The starting design is a 64-residue minibinder whose two helices lie against a mostly helical face of a cyclic nucleotide-binding domain-containing protein from Cytophagales. All structures and binding effects described here are computed, and none are measured.

Target: MTHPLLAYFAQFIPLSPVIEDAVAASFMHQSLKRGDYLLEAGQTASYAHFVVSGALRVFTHTERADITIWLGLAGSMVVSLPSFIERKPSPEWIQAIDDTRVYSVHYNALQQLYDAHPELDRLGRLLIERYAIQLREHGFSLRCHTTTERYENLLRQRPELFEQVPLTHIASFLGMTPQAMSLARAKR

Starting design: MIKYKDLSKEERRKIRRAYYKFILWLIKFVQYGYFDDDDEDVFDLFWKIFEFFHKFYDEFFKED

Folding the sequences together gives this model.
């Protein structure tokens, strides 16, 4: 039986039994009901999360709109990264949008893992780089693609989102109105 | 060449924090739209600097 978090990390680096034991001991399992918050804006993000099942939404509010920053399904890491790294209050909420199970690690425990295991330190760097690349691609898309192109690209790249996540959140993530999304779906 | 794994814990923490802050600065530029609509060339240059740093960093931190 493979630990889902260890299976994920093994995609990036080789894992020794010592590292596997250290990761398993440091990440704590927790279950969330739909609507539960892992983080509310104004709190400092003290944990990073790996989604075992369900879905998490990272979002913020403006005066007039809810803005989805990221959608995390099973097999992904989720965190309010600026808050987590800088140790400052988060501008973002993290909410379970379905019944969700996660493995969570505290910032201090993660730094101790990095201190003890340079391989995990390297993994952390690779994961942050991957996140930066994903964020660049998403930001470029929001500026340079039509709403139809954004919808089509996301459907091709992450079709599971459309099966597991309410369309209103997907529309928010794509910078689209629900009406624009309905039109894009109809033209398919 | 001195490898990252051969540094002291204190030295590794300093380098890790500096690199993570650099990545956050890149993310802030992308996520919060610090670029003008006409700044596609600046955005591409910034990303080329990131790719260079990633390659250099990987070589420095690569195991033997």
């Amino acid at each position: 039986m493979t630990h889902p978090l260890l299976a994920y990390f093994a995609q990036f680096i080789p894992l020794s039994p010592v590292i596997e034991d250290a990761v398993a001991a440091s990440f704590m399992h927790q279950s969330l009901k739909r609507g539960d918050y892992l983080l509310e804006a104004g709190q400092t993000a003290s944990y990073a999360h790996f989604v075992v099942s369900g879905a998490l939404r990272v979002f913020t509010h403006t005066e007039r709109a809810d803005i989805t920053i990221w959608l995390g399904l099973a097999g992904s890491m989720v965190v309010s990264l600026p808050s987590f790294i800088e140790r400052k209050p988060s501008p973002e909420w993290i909410q379970a949008i379905d019944d969700t199970r996660v493995y969570s690690v505290h910032y201090n425990a993660l730094q101790q893992l990095y201190d003890a295991h340079p391989e995990l330190d390297r993994l952390g760097r690779l994961l942050i780089e991957r996140y930066a690349i994903q964020l660049r691609e998403h930001g470029f898309s929001l500026r340079c693609h039509t709403t139809t192109e954004r919808y089509e690209n996301l459907l091709r790249q992450r079709p599971e989102l459309f099966e597991q996540v309410p369309l209103t959140h997907i529309a928010s993530f794509l910078g689209m109105t629900p009406q624009a999304m309905s039109l894009a779906r109809a033209k398919r | 060449m001195i490898k990252y794994k051969d540094l002291s814990k204190e030295e590794r923490r300093k380098i890790r924090r500096a690199y993570y802050k650099f990545i956050l600065w890149l993310i802030k530029f992308v996520q919060y739209g610090y670029f003008d609509d006409d700044d596609e060339d600046v955005f591409d240059l910034f990303w080329k600097i990131f790719e260079f740093f990633h390659k250099f960093y990987d070589e420095f931190f690569k195991e033997d």

The binder's first helix runs from the target's acidic Asp115 and Asp121 across a hydrophobic stretch that includes Ile85, Ile128 and Leu135. The second covers target Arg125, Glu129 and Arg136. Throughout, residues numbered up to 64 are the binder's, and higher numbers are the target's.

## Trial 1: Gln31 and Asp58

Glutamate goes in place of Gln31, which rests on target Leu135, and lysine in place of Asp58, which pairs with Arg122. The predicted verdict is essentially unchanged binding, so both are dropped. Glu31 still touches Leu135 but sits near the like-charged Glu92, and Lys58 finds no lasting partner. The lost salt bridge appears dispensable.

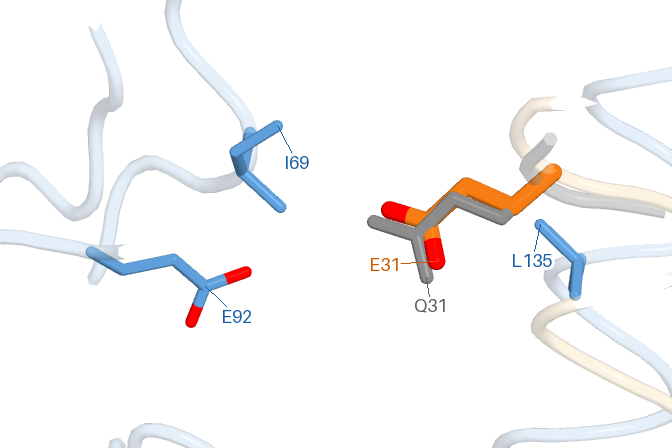
Glutamate in place of Gln31 near target Ile69, Glu92 and Leu135, with the old side chain gray, the new one orange and target residues blue. Dashes in these pictures mark polar contacts in a single prediction; a bond that most other predictions lack is treated as absent in the text.

## Trial 2: Tyr4 and Arg16

This trial puts serine in place of Tyr4, which hydrogen-bonds to target Asp121, and phenylalanine in place of Arg16, which forms salt bridges with Asp115 and Asp121. The bottom line is far poorer predicted binding. The model cannot place the binder reliably, perhaps because two anchors to the acidic patch vanish together.

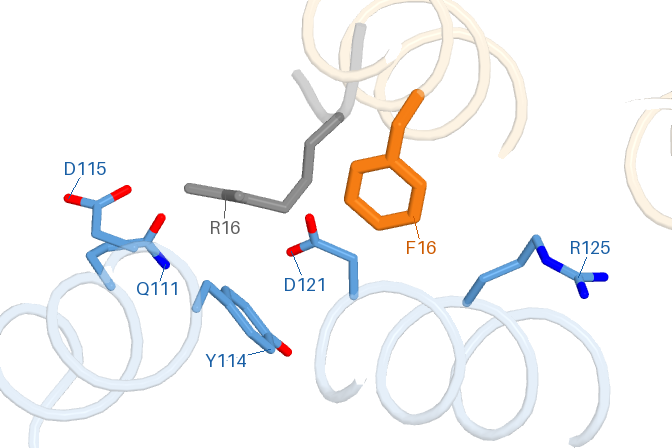
Phenylalanine in place of Arg16, with target Gln111, Tyr114, Asp115 and Asp121.

## Trial 3: Lys9

Arginine goes in place of Lys9, which leans on target Asp115. The expected consequence is preserved binding, and lysine stays. Arg9 adds a salt bridge, but Asp115 already pairs with Arg13 and Arg16, so another may be redundant.

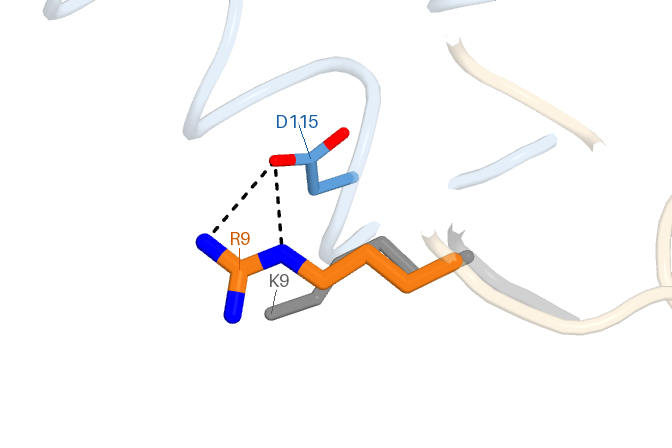
Arginine in place of Lys9, beside target Asp115.

## Trial 4: Leu24 and Phe43

Valine goes in place of Leu24, which sits on target Pro82, Ile85 and Glu86, and tyrosine in place of Phe43, which lies against Arg136. The pair likely leaves complex formation unaffected and is not kept. Val24 also touches Leu81, while Tyr43 reaches Arg143 and hydrogen-bonds to the Arg136 backbone, without evident benefit.

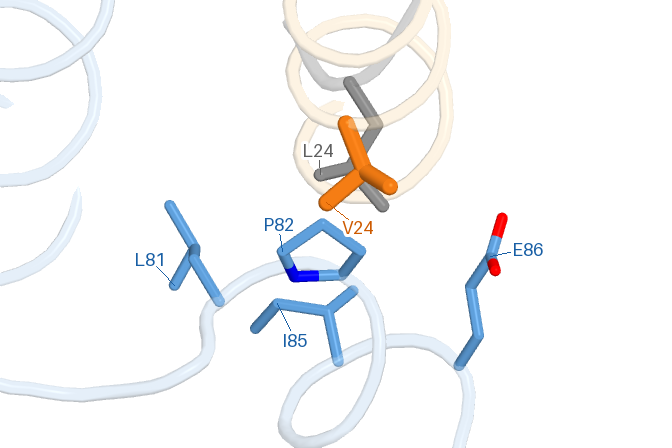
Valine in place of Leu24, among target Leu81, Pro82, Ile85 and Glu86.

## Trial 5: Arg17

Next comes valine in place of Arg17, which hydrogen-bonds to target Tyr107. Relative to the working design, this seems to leave predicted complex formation unaffected, and arginine stays. Valine only grazes Tyr107, suggesting that the bond contributes little.

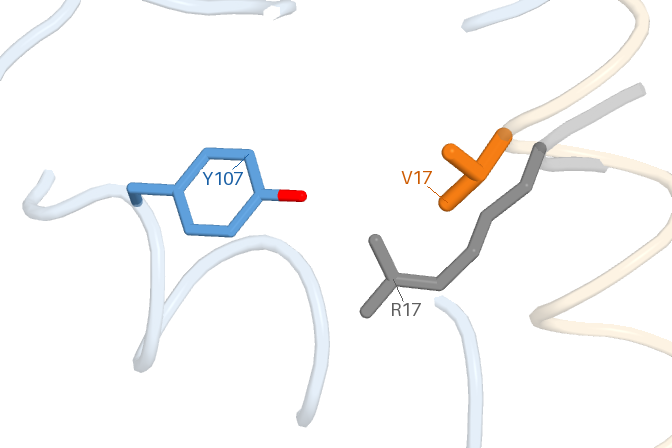
Valine in place of Arg17, near target Tyr107.

## Trial 6: Tyr57

Methionine goes in place of Tyr57, which rests against target Arg125. The predicted verdict is greatly improved binding, and this becomes the working design. Met57 touches the same arginine, but farther along, Phe43 gains contact with Gly139 and Phe140, and Phe46 with Arg136. The flexible side chain may let the second helix settle better.

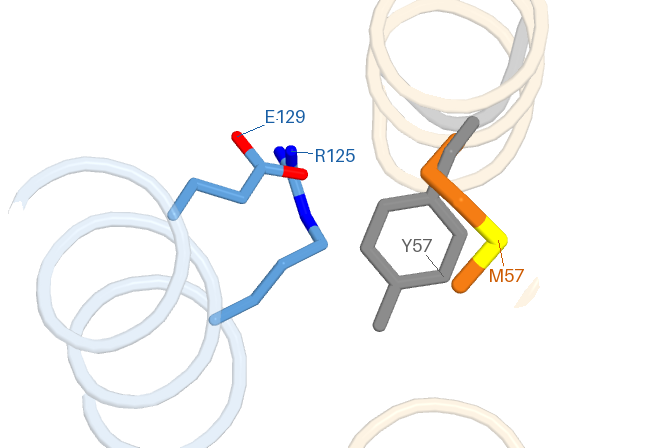
Methionine in place of Tyr57, with target Arg125 and Glu129.

## Trial 7: Phe46 and Trp47

This trial puts tyrosine in place of Phe46, which touches target Ala132 and Arg136, and phenylalanine in place of Trp47, which touches Ile133 and Arg136. The bottom line is poorer predicted binding, so both are dropped. Tyr46 loses its hold, Phe47 keeps only Arg136, and Phe43 leaves Gly139 and Phe140. The helix may sit less snugly, though neither substitution can be singled out.

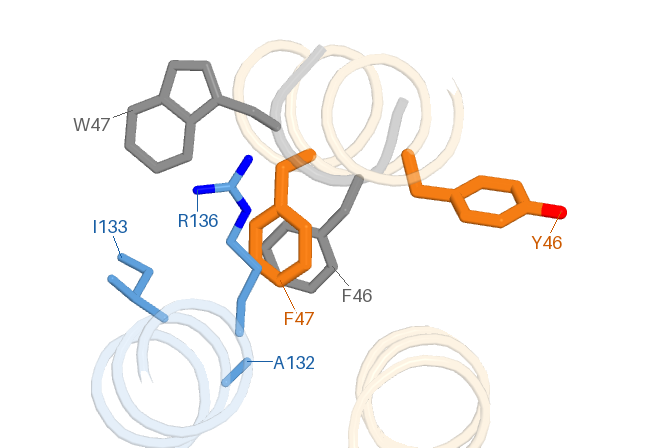
Tyrosine in place of Phe46 and phenylalanine in place of Trp47, near target Ala132, Ile133 and Arg136.

## Trial 8: Tyr4

Phenylalanine goes in place of Tyr4, the loop residue hydrogen-bonded to target Asp121. The expected consequence is weakened binding, and tyrosine stays. The ring touches Pro118 and Asp121 but cannot make that bond, and Tyr20 loses its bonds to the target backbone. Since only a hydroxyl is removed, that group probably helps position the binder.

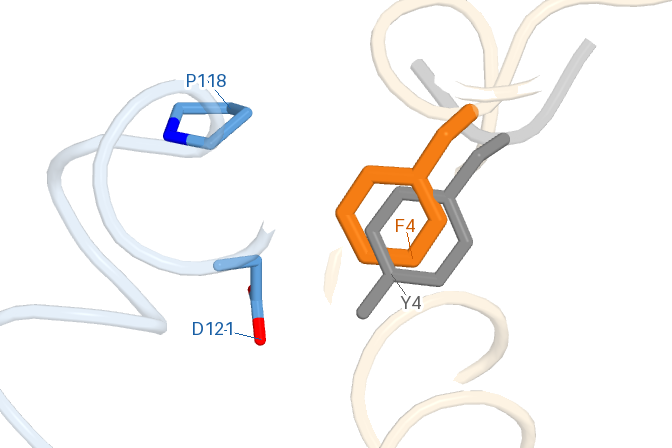
Phenylalanine in place of Tyr4, beside target Pro118 and Asp121.

## Trial 9: Phe35

Glutamate goes in place of Phe35, a loop residue with no consistent target contact. This likely leaves complex formation unaffected and is not kept. Glu35 finds no partner either, which may explain why so different a side chain is tolerated.

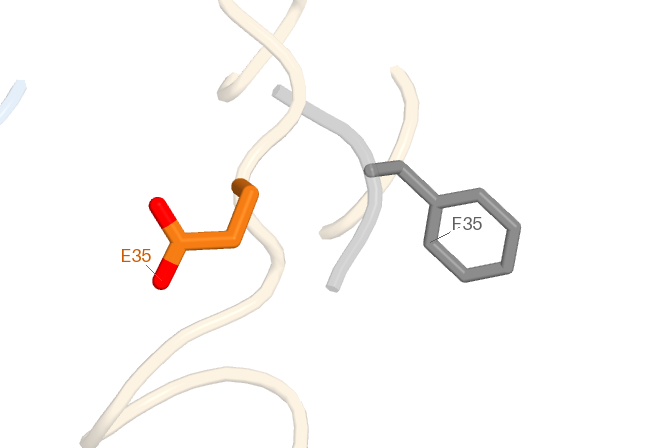
Glutamate in place of Phe35, with the old binder overlaid on the new pose and no target residue close enough to draw.

## Trial 10: Gln31 and Asp64

Leucine goes in place of Gln31, now linked to target Arg143 by a backbone hydrogen bond, and valine in place of the unengaged Asp64. Relative to the working design, the pair seems to favor complex formation in the model, and both carry forward. Leu31 lies against Leu135, and Val64 against Pro118 and Arg122. Added nonpolar contact at either end could account for the gain.

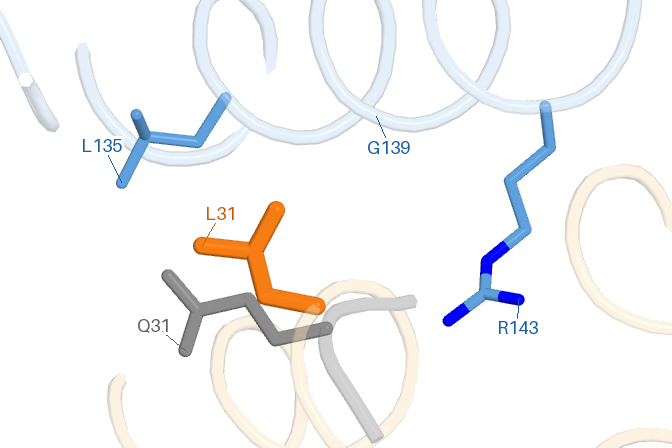
Leucine in place of Gln31, with target Leu135, Gly139 and Arg143.

## Trial 11: Leu24

Here alanine goes in place of Leu24, over target Pro82, Ile85 and Glu86. The predicted verdict is about the same binding, and leucine stays. Alanine keeps all three contacts, while Ile27 and Lys28 pick up Pro82. Neighbors apparently compensate for the smaller side chain.

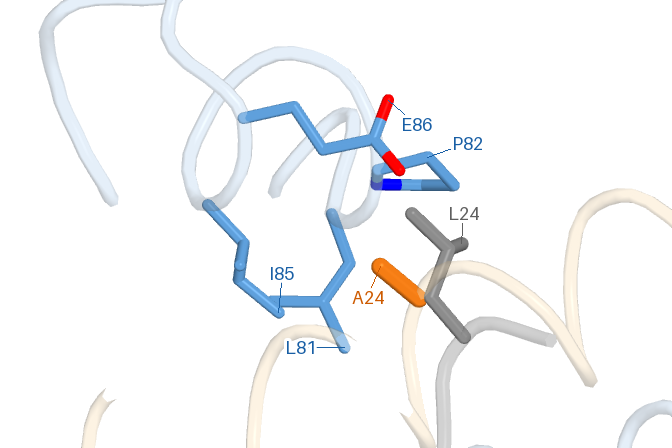
Alanine in place of Leu24, among target Leu81, Pro82, Ile85 and Glu86.

## Trial 12: Arg16 and Trp47

Tyrosine goes in place of both Arg16, paired with target Asp115 and Asp121, and Trp47, resting on Ile133. The bottom line is poorer predicted binding, and neither is kept. Tyr47 gains a hydrogen bond to Glu137, and Tyr16 preserves one to Gln111, but both salt bridges disappear. As in trial 2, the missing positive charge is a plausible, though not isolated, cause.

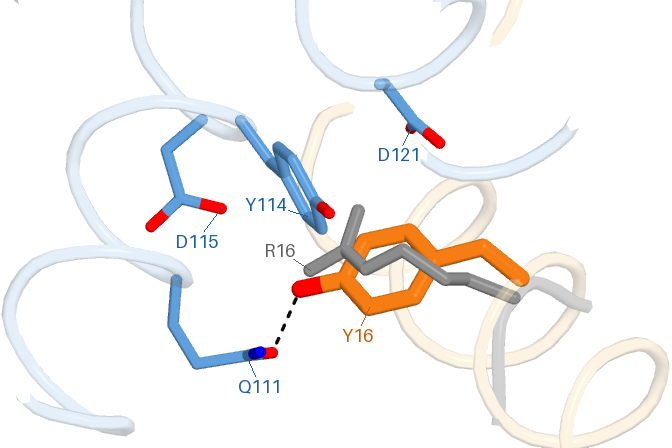
Tyrosine in place of Arg16, with target Gln111, Tyr114, Asp115 and Asp121.

## Trial 13: Leu24, Phe43, Asp44 and Phe46

Tyrosine goes in place of Leu24, Phe43 and Phe46, and glutamate in place of Asp44. Leu24 sits by target Glu86, the phenylalanines flank Arg136, and Asp44 just brushes it. The expected consequence is greatly weakened binding, so all are dropped. Glu44 pairs with Arg136, but Tyr43 retains only that arginine, Tyr46 disengages, and Lys28 loses its salt bridge to Glu86. The larger rings may disturb the fit.

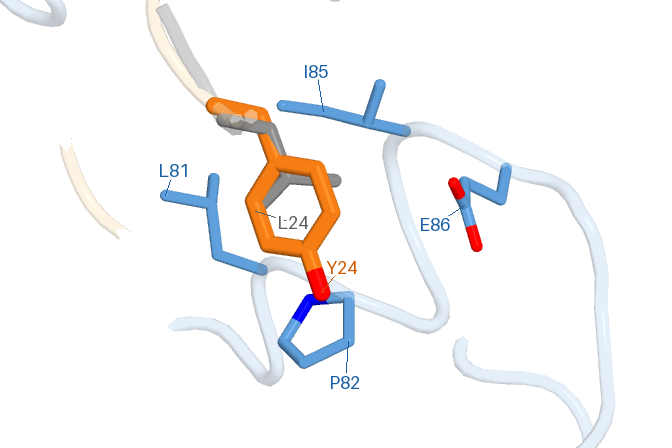
Tyrosine in place of Leu24, among target Leu81, Pro82, Ile85 and Glu86.

## Trial 14: Arg13 and Asp44

Phenylalanine goes in place of Arg13, which pairs with target Asp115, and leucine in place of Asp44, at the edge of Arg136. Together they likely disfavor complex formation strongly, and neither stays. Phe13 touches Gln111 instead, Leu44 remains marginal, and Phe43 loses Gly139. Giving up charges that complement the target may be the cost.

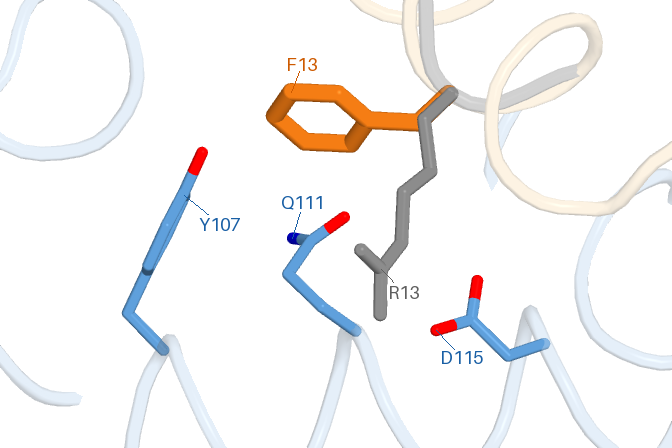
Phenylalanine in place of Arg13, with target Tyr107, Gln111 and Asp115.

## Trial 15: Val30, Trp47, His54 and Glu63

This trial puts tyrosine in place of Val30, phenylalanine in place of Trp47, lysine in place of His54 and glycine in place of Glu63. The first three touch target Arg136, Ile133 and Glu129 respectively, while Glu63 has no regular partner. Relative to the working design, the set seems to favor complex formation in the model, and all four carry forward.

Tyr30 and Phe47 lie against Arg136, and Tyr30 adds a backbone hydrogen bond with Arg143. Lys54 touches Glu129 without histidine's hydrogen bond, and Gly63 stays free. Aromatic rings suit arginine's flat, charged tip, which may help, but Phe47 also features in the setback of trial 7, so the credit belongs to the group.

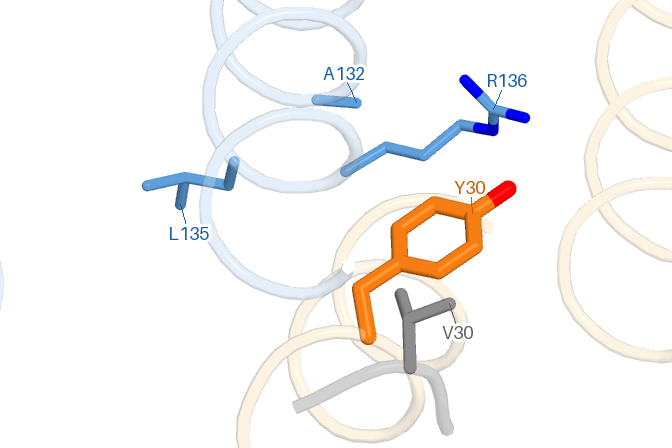
Tyrosine in place of Val30, near target Ala132, Leu135 and Arg136.

## Trial 16: Leu24 and Asp58

Aspartate goes in place of Leu24, on target Leu81, Pro82, Ile85 and Glu86, and isoleucine in place of Asp58, now paired with Arg125. The predicted verdict is greatly reduced binding, and both are dropped. Asp24 keeps only Pro82 and faces the like-charged Glu86, Lys28 loses its salt bridge, and Ile58 disengages. An acid in this largely nonpolar site is the likelier problem, since replacing Asp58 is tolerated in trial 1.

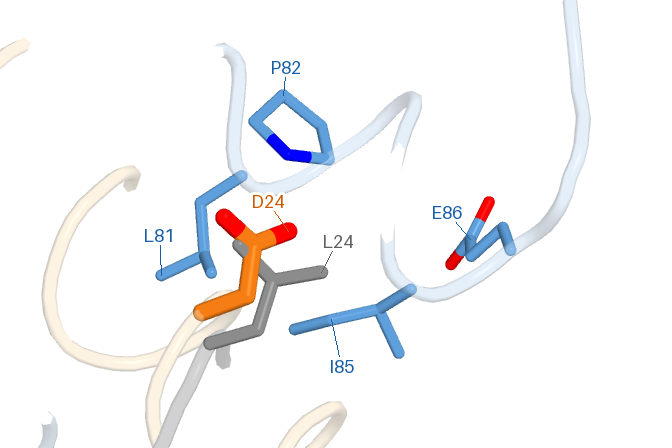
Aspartate in place of Leu24, among target Leu81, Pro82, Ile85 and Glu86.

## What the target favors

The best design comes from trial 15. It carries Tyr30, Leu31, Phe47, Lys54, Met57, Gly63 and Val64, and is predicted to bind far better than the start, with a confidently modelled interface.

Final design: MIKYKDLSKEERRKIRRAYYKFILWLIKFYLYGYFDDDDEDVFDLFFKIFEFFKKFMDEFFKGV

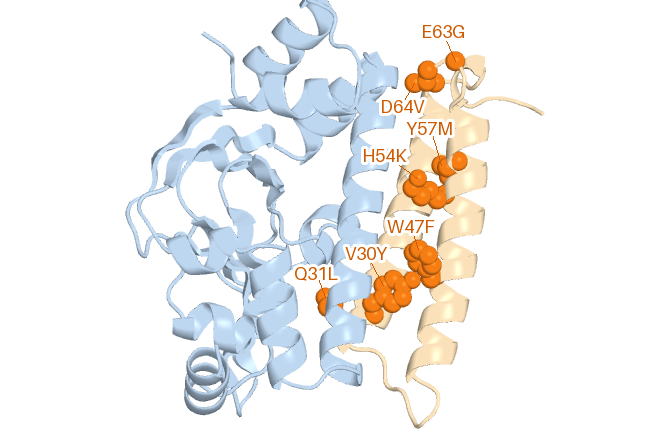
The final complex, with the target pale blue, the binder pale orange and side chains that differ from the start as orange spheres.

At the target's Asp115 and Asp121, the predictions favor arginines at binder positions 13 and 16 and tyrosine, hydroxyl included, at 4. The hydrophobic middle is covered by Tyr20, Ile23 and Ile27, none of them varied, and by position 24, which accepts small or medium nonpolar side chains. Aromatics at 30, 43 and 47 surround target Arg136 in the best model. Methionine at 57, against target Arg125, is the clearest single gain, while leucine at 31 and valine at 64 help as a pair.

The predictions discourage stripping polar partners from the acidic patch. More tentatively, because these substitutions only appear in combinations, they argue against aspartate or tyrosine at 24 and tyrosine at 46.